# Nanobody substitutions against a Sinorhizobium transcriptional regulator

The target is the putative transcriptional regulator of the myo-inositol catabolic operon from Sinorhizobium.

Target sequence: MKTSEVTKPPTDVMELKGMFASRSLRLPKQLEQVARLALARPDVIAFGSARSIAAVCSVSPTSVTRLATALGFDSFQDFKLFFQQHLRRTANSETGGCF

Starting nanobody, numbered sequentially along the chain: EVQLVESGGGVVQPGGSLRLSCAASGFTSYVLGMYWYRQAAGIERELIASIYLAGTLKYVDSVKGRFTISRDNSENTMYLQMNSLRAEDTGLYYCARQDFDEDDDDDDDDAEPKYWGQGTLVTVSS

Modelled complex:
Amino acid sequence: MKTSEVTKPPTDVMELKGMFASRSLRLPKQLEQVARLALARPDVIAFGSARSIAAVCSVSPTSVTRLATALGFDSFQDFKLFFQQHLRRTANSETGGCF
Amino acid sequence: EVQLVESGGGVVQPGGSLRLSCAASGFTSYVLGMYWYRQAAGIERELIASIYLAGTLKYVDSVKGRFTISRDNSENTMYLQMNSLRAEDTGLYYCARQDFDEDDDDDDDDAEPKYWGQGTLVTVSS
Repeated sequence: MKTSEVTKPPTDVMELKGMFASRSLRLPKQLEQVARLALARPDVIAFGSARSIAAVCSVSPTSVTRLATALGFDSFQDFKLFFQQHLRRTANSETGGCF
Repeated sequence: EVQLVESGGGVVQPGGSLRLSCAASGFTSYVLGMYWYRQAAGIERELIASIYLAGTLKYVDSVKGRFTISRDNSENTMYLQMNSLRAEDTGLYYCARQDFDEDDDDDDDDAEPKYWGQGTLVTVSS
């Protein structure tokens, strides 16, 4: 069986966790700090700014936007949208769905 | 010092295939993404394929299904496999790269690649 190596942008946080757990992915230290925050506090990413997030992680605002680039998002806004969508899915699943 | 060198361009008939390579050397910083751009005569340079640090791949619609970007982590080399080539694929193909450097923090939300190769010419003609 031939294995596909095409990797798509993550569509949920579980895929994102898998990307960070991969032994082939080694993030620079400042990017790793932002990644850890993103997994622990997706709400902070979803509703923060590059500056506010950077302050929480004690990194540069550039490190915040560069993490989005490293993961293949088109922009920091798309990175935030990913986490906003995650929070909506989690809320919908726990409330038993919506029409 | 730092250098991106494209190779594999040439002349091919419509429907043919080519494989482009981009070898990176001299880099000491982390790569965030590597990119293939193309520029046809009289047209702005366009991004056609990208591969990011996390392994994510993206393609512009006009090449999706025909072109495949990949990389060899052990050789610091990126590839573009181009199949089912068409006349409109004719152009100069550039390799580009964006790095992360802790000491270079003057970019504001700028995702444009910092490093560029000289380009390799692809001609698709009957």

Every structure and binding effect described here is computed rather than measured.

## 1. Lys58 to Arg

The Lys58 to Arg substitution is predicted to be neutral for affinity. In the binder's CDR2, Lys58 hydrogen bonds to the backbone of target Gly72 and forms a salt bridge with target Asp74, both in a loop. Arginine, also long and positively charged, does the same. The starting sequence remains the working design.

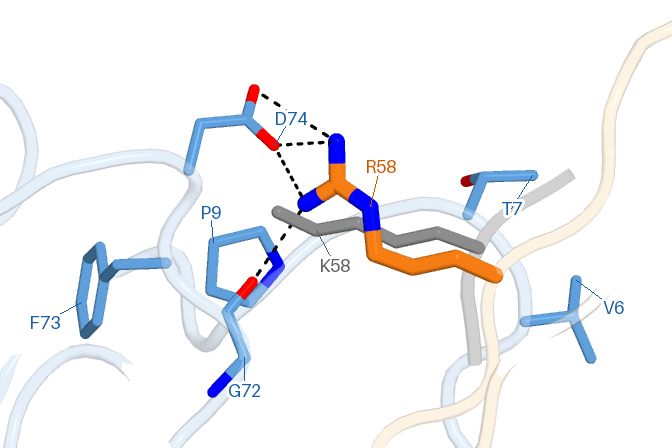
Lys58 to Arg near target Gly72 and Asp74, with the old side chain gray, the new one orange and target residues blue. The close-ups each come from a single predicted structure, whose polar contacts are dashed; some don't hold up in repeat predictions, and the text doesn't count them.

## 2. Lys58 to Ser

The binder carrying Lys58 to Ser underperforms the working design in predicted binding. It has no reliable modelled pose, so its contacts are unknown. Serine is probably too short to reach target Gly72 and Asp74 as lysine does. Lys58 stays.

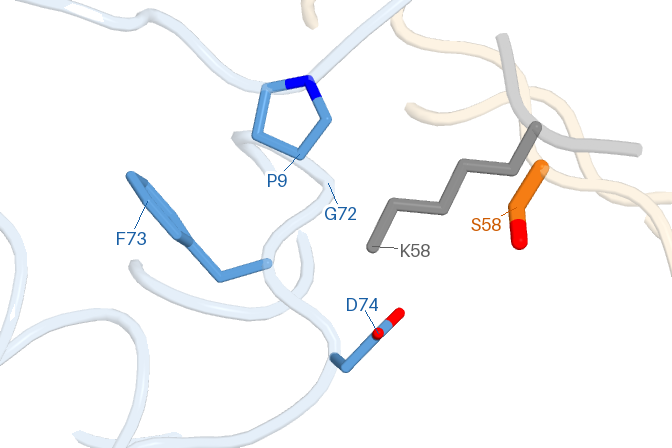
Lys58 to Ser beside target Pro9, Gly72, Phe73 and Asp74.

## 3. Tyr52 to Phe

Next is Tyr52 to Phe, and the predicted call is no real change in binding. Tyr52 in CDR2 rests against target Thr69 and Gly72, while phenylalanine keeps only Gly72. Elsewhere, binder Glu102 picks up target Pro28 and binder Phe100 loses target Gln30. The hydroxyl appears dispensable, but removing it gains nothing, so Tyr52 stays.

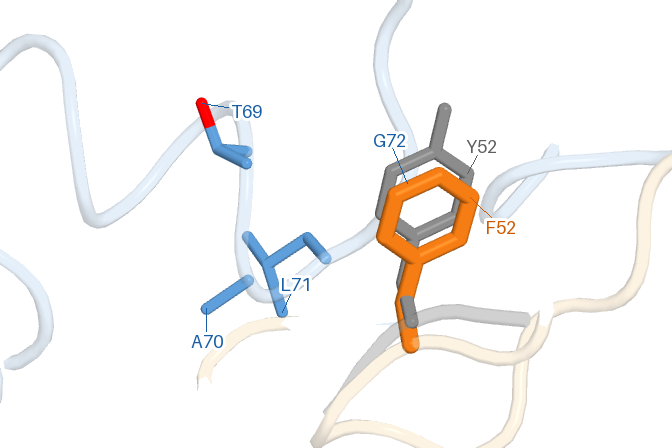
Tyr52 to Phe beside target Thr69 through Gly72.

## 4. Tyr35 to Val and Tyr52 to His

In a word, the prediction for Tyr35 to Val with Tyr52 to His is worse. In the working design, Tyr35 of CDR1 only grazes target Thr69, while binder Tyr52 lies against target Thr69 and Gly72. The variant cannot be placed with confidence. Shrinking both aromatic side chains may cost packing, though neither substitution can be blamed alone. Both tyrosines stay.

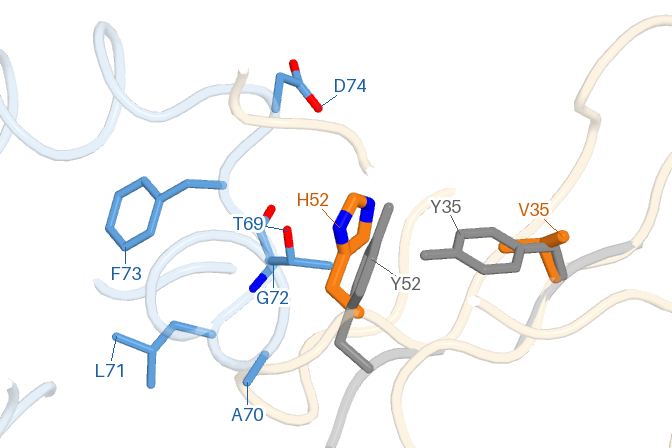
Tyr35 to Val and Tyr52 to His, laid onto the earlier design's pose, near target Thr69 through Asp74.

## 5. Tyr30 to Phe and Asp109 to Tyr

Together, the Tyr30 to Phe and Asp109 to Tyr substitutions enhance predicted affinity. Asp109 in CDR3 has no lasting contact with the target. Tyrosine there packs against target Thr65, Ala68, Thr69, Asp74 and Ser75, and hydrogen bonds to the backbone of target Thr69 and Phe73. In CDR1, Phe30 extends tyrosine's contact with target Pro28 to Arg26 and Leu27. The pose also shifts, with binder Lys58 settling against target Gly72 and binder Phe100 leaving target Gln30.

Tyrosine seems well suited to position 109, where its ring covers helix and loop while its polar groups meet exposed backbone. Still, the credit belongs to the pair, and both enter the working design.

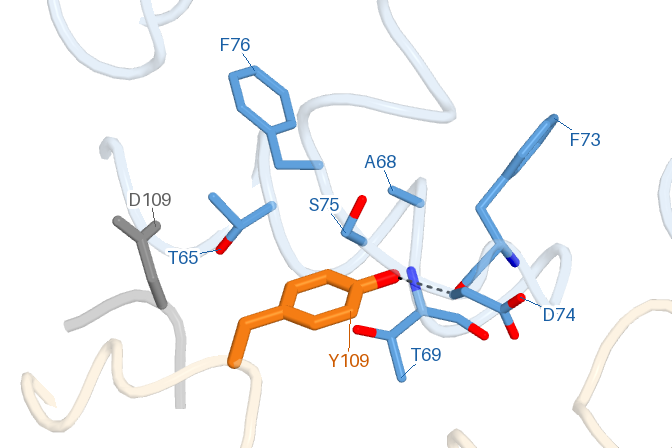
Asp109 to Tyr among target Thr65, Ala68, Thr69 and Phe73 through Phe76.

## 6. Gly55 to His

With Gly55 to His, the binder falls far short of the working design in predicted binding. Gly55 in CDR2 just brushes target Val6 and Thr7, and the histidine variant yields no trustworthy pose. There may be no room for a ring, or the loop may need backbone angles that glycine adopts most easily. Gly55 stays.

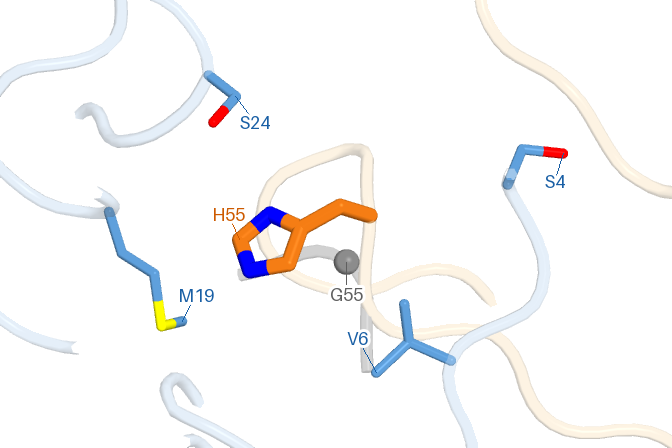
Gly55 to His with target Ser4, Val6, Met19 and Ser24.

## 7. Leu32 to Ile and Gly33 to Ala

For Leu32 to Ile with Gly33 to Ala, both in CDR1, the predicted call is stronger binding. Leu32 sits against Arg66 and Thr69 on a target helix, and isoleucine adds target Ala70. Ala33 lightly touches target Thr69, where glycine makes no consistent contact.

CDR3 gains too: Gln98 meets target Arg66, the backbone of binder Asp99 hydrogen bonds to that arginine, and binder Phe100 reaches target Thr62. These small changes of shape may seat both loops better on the helix, although their separate effects are unknown. Both join the working design.

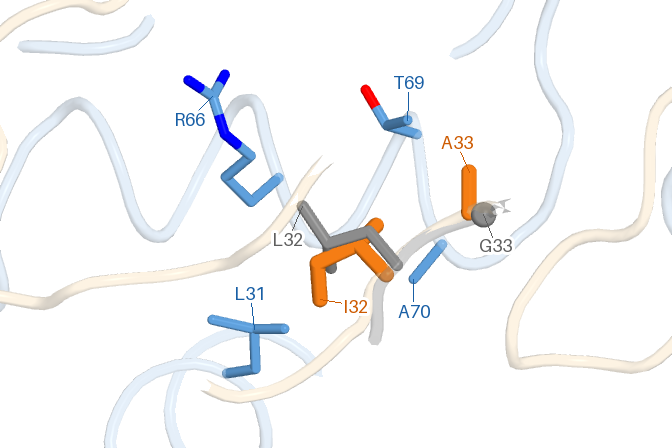
Leu32 to Ile and Gly33 to Ala near target Leu31, Arg66, Thr69 and Ala70.

## 8. Gln98 to Tyr

Summed up in a word, Gln98 to Tyr is predicted to be worse. Glutamine at this CDR3 position leans on target Arg66. Tyrosine keeps that contact, adds a hydrogen bond to it and reaches target Thr69. However, Arg66 loses its packing with binder Ile32 and its hydrogen bond to the backbone of binder Asp99. The larger ring plausibly disrupts more than it contributes, so Gln98 stays.

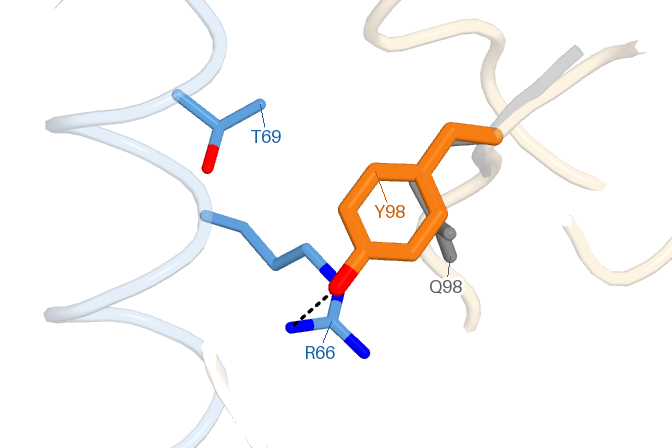
Gln98 to Tyr beside target Arg66 and Thr69.

## 9. Ile32 to Trp and Asp108 to Leu

The Ile32 to Trp and Asp108 to Leu substitutions sharply reduce predicted affinity. Ile32 fits against target Arg66, Thr69 and Ala70, whereas Asp108 in CDR3 hardly reaches Arg66. No dependable pose emerges for the variant. Tryptophan may be too bulky for this helix face, or losing a negative charge near the arginine may hurt. Neither is kept.

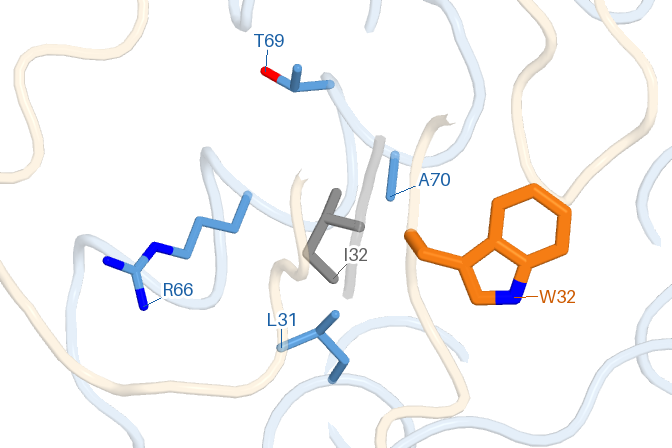
Ile32 to Trp with target Leu31, Arg66, Thr69 and Ala70.

## 10. Thr56 to His and Phe100 to Val

The design carrying Thr56 to His and Phe100 to Val greatly underperforms the working design in modelled binding. Phe100 in CDR3 spans target Pro28, Gln30, Leu31, Thr62, Ser63 and Arg66, of which valine retains only Pro28, Leu31 and Arg66. In CDR2, His56 keeps threonine's contacts with target Pro9 and Gly72, but loses target Lys8 and the hydrogen bond to the Leu71 backbone.

Binder Phe30 gains target Arg26, but binder Asp99 and Asp106 lose their backbone hydrogen bonds to target Arg66, and binder Tyr109 leaves target Asp74. Thinner packing at either substituted site could explain the drop, and neither change carries forward.

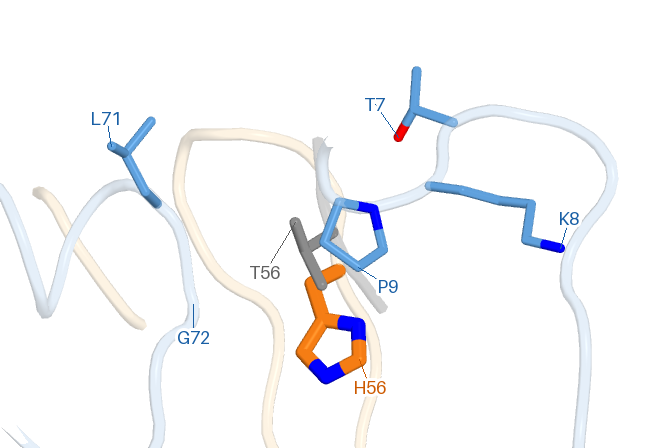
Thr56 to His near target Lys8, Pro9, Leu71 and Gly72.

## 11. Leu57 to Tyr and Phe100 to Thr

On Leu57 to Tyr with Phe100 to Thr, the predicted call is much weaker binding. In CDR2, Tyr57 trades leucine's backbone hydrogen bond with target Thr7 for packing against target Val6. Thr100 hydrogen bonds to target Arg66 but, like valine, covers only Pro28, Leu31 and Arg66. Binder Thr56, Asp106 and Asp107 also lose contacts with target Gly72, Arg66 and Pro61, respectively.

Both designs that shrink Phe100 fare badly, which suggests the broad ring matters, though each includes another substitution. The working design is unchanged.

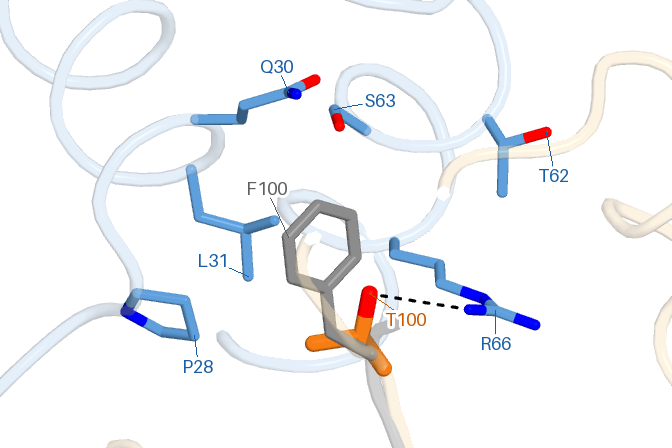
Phe100 to Thr among target Pro28, Gln30, Leu31, Thr62, Ser63 and Arg66.

## 12. Leu57 to Thr

The one-word prediction for Leu57 to Thr is neutral. Leu57 pairs with target Thr7 backbone to backbone, while threonine only skims target Thr7 and Lys8. Neither that hydrogen bond nor the leucine side chain seems to contribute much. Leu57 stays.

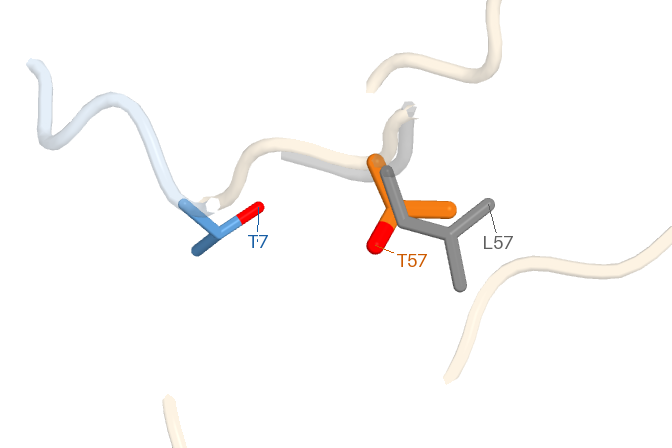
Leu57 to Thr beside target Thr7.

## 13. Lys58 to His

The Lys58 to His substitution leaves predicted affinity about the same. Histidine gives up the hydrogen bond to target Gly72 and the salt bridge with target Asp74, which it now scarcely touches. Binder Tyr109 also loses Asp74.

The salt bridge therefore looks optional here. Histidine may fill space that serine cannot, but serine belongs to a design without Tyr109, so the comparison is imperfect. Lys58 stays.

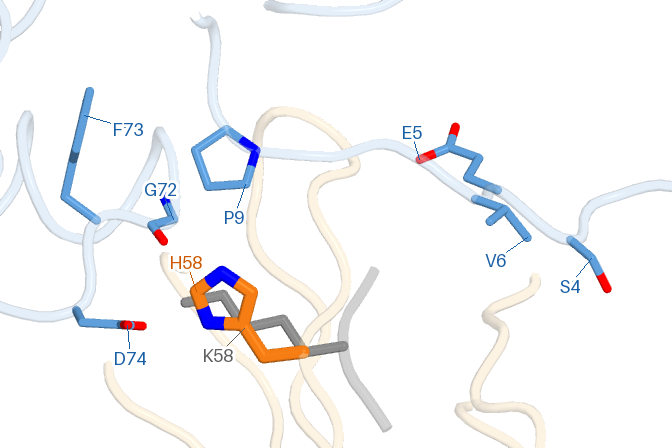
Lys58 to His near target Val6, Pro9, Gly72 and Asp74.

## 14. Gly55 to Tyr

The binder carrying Gly55 to Tyr trails far behind the working design in predicted binding. Glycine grazes target Thr7, whereas tyrosine lies against target Met19. Neighbouring binder Thr56 loses its hydrogen bond to target Leu71 and its packing with target Gly72, and binder Asp99 loses its bond to target Arg66. As with histidine, a ring here probably distorts the fit of CDR2. Gly55 stays.

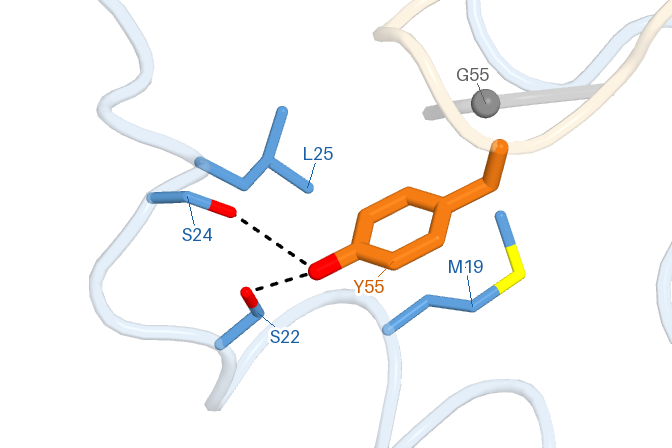
Gly55 to Tyr with target Met19, Ser22, Ser24 and Leu25.

## 15. Phe30 to Trp and Lys58 to His

For Phe30 to Trp with Lys58 to His, the predicted call is essentially unchanged binding. In the current working design, Phe30 rests only on target Pro28, and tryptophan adds target Arg26 and Leu27. His58 keeps the hydrogen bond to target Gly72 but not the salt bridge with Asp74. Binder Leu53 loses target Leu25, and binder Asp104 and Asp106 lose polar contacts with target Arg66. The gains and losses may cancel, or all may be minor. Neither substitution is kept.

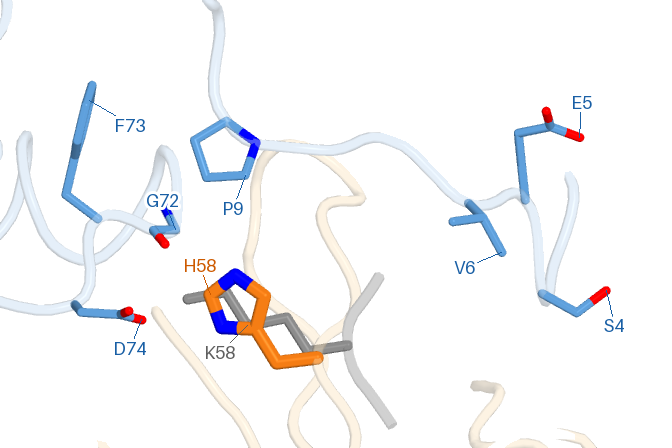
Lys58 to His beside target Pro9, Gly72, Phe73 and Asp74.

## 16. Thr56 to Val

In a word, the prediction for Thr56 to Val is better. Valine has nearly the shape of threonine and keeps its packing against target Lys8, Pro9 and Gly72. The hydrogen bond to the backbone of target Leu71 disappears, and binder Tyr109 loses target Asp74, so the contacts alone do not explain the gain. Possibly a methyl group is cheaper to bury here than a hydroxyl, provided the compact branched shape, which histidine lacks, is preserved. Val56 enters the working design.

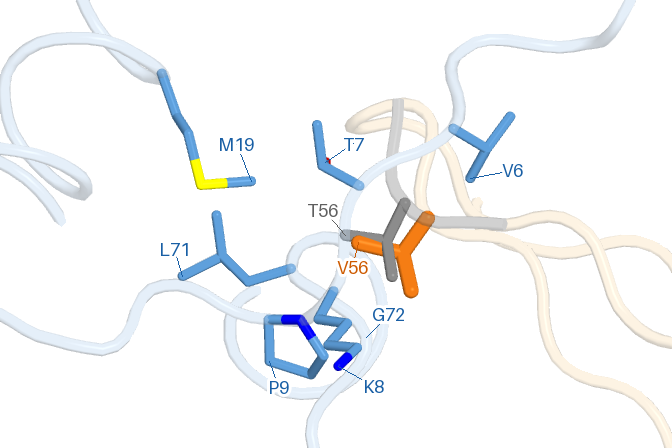
Thr56 to Val among target Lys8, Pro9, Met19, Leu71 and Gly72.

## The final design and what the target wants

The best design overall carries Tyr30 to Phe, Leu32 to Ile, Gly33 to Ala, Thr56 to Val and Asp109 to Tyr. Its predicted binding is far better than that of the starting nanobody, and its interface is modelled with confidence.

Final sequence: EVQLVESGGGVVQPGGSLRLSCAASGFTSFVIAMYWYRQAAGIERELIASIYLAGVLKYVDSVKGRFTISRDNSENTMYLQMNSLRAEDTGLYYCARQDFDEDDDDDDYDAEPKYWGQGTLVTVSS

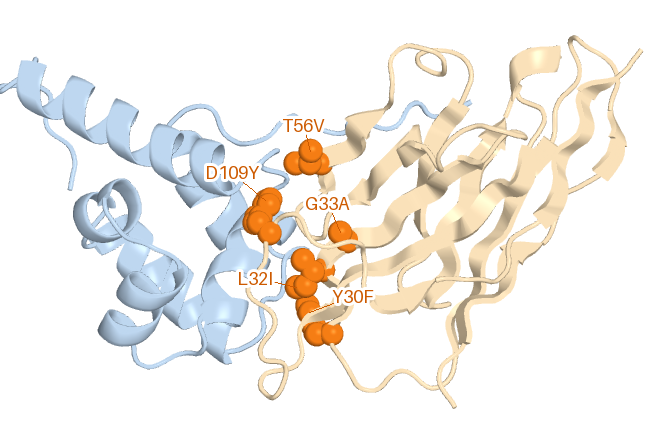
The whole final complex, with the target pale blue, the binder pale orange and side chains that differ from the start as orange spheres.

The predictions favor aromatic side chains in CDR3: Phe100 bridging target Pro28, Leu31 and the helix around Arg66, and Tyr109 covering target Thr65, Ala68 and Thr69 while hydrogen bonding to nearby backbone. In CDR1 they favor an aromatic residue at 30 against target Pro28, and Ile32 with Ala33 along the helix. The evidence for all of these comes from paired substitutions.

In CDR2, the predictions favor Tyr or Phe at 52, glycine at 55 and a compact, nonpolar valine at 56 against target Lys8, Pro9 and Gly72. Binder Leu53 and Ala54, never varied, sit against target Leu25, Ala70 and Leu71. Binder position 57 accepts Leu or Thr, and 58 accepts Lys, Arg or His.

On the binder, the predictions argue against rings at 55, serine at 58 and tyrosine at 98, and less directly against small residues at 100 and tryptophan at 32. They also caution against adding a contact at the expense of those the neighbouring residues already make, especially around target Arg66.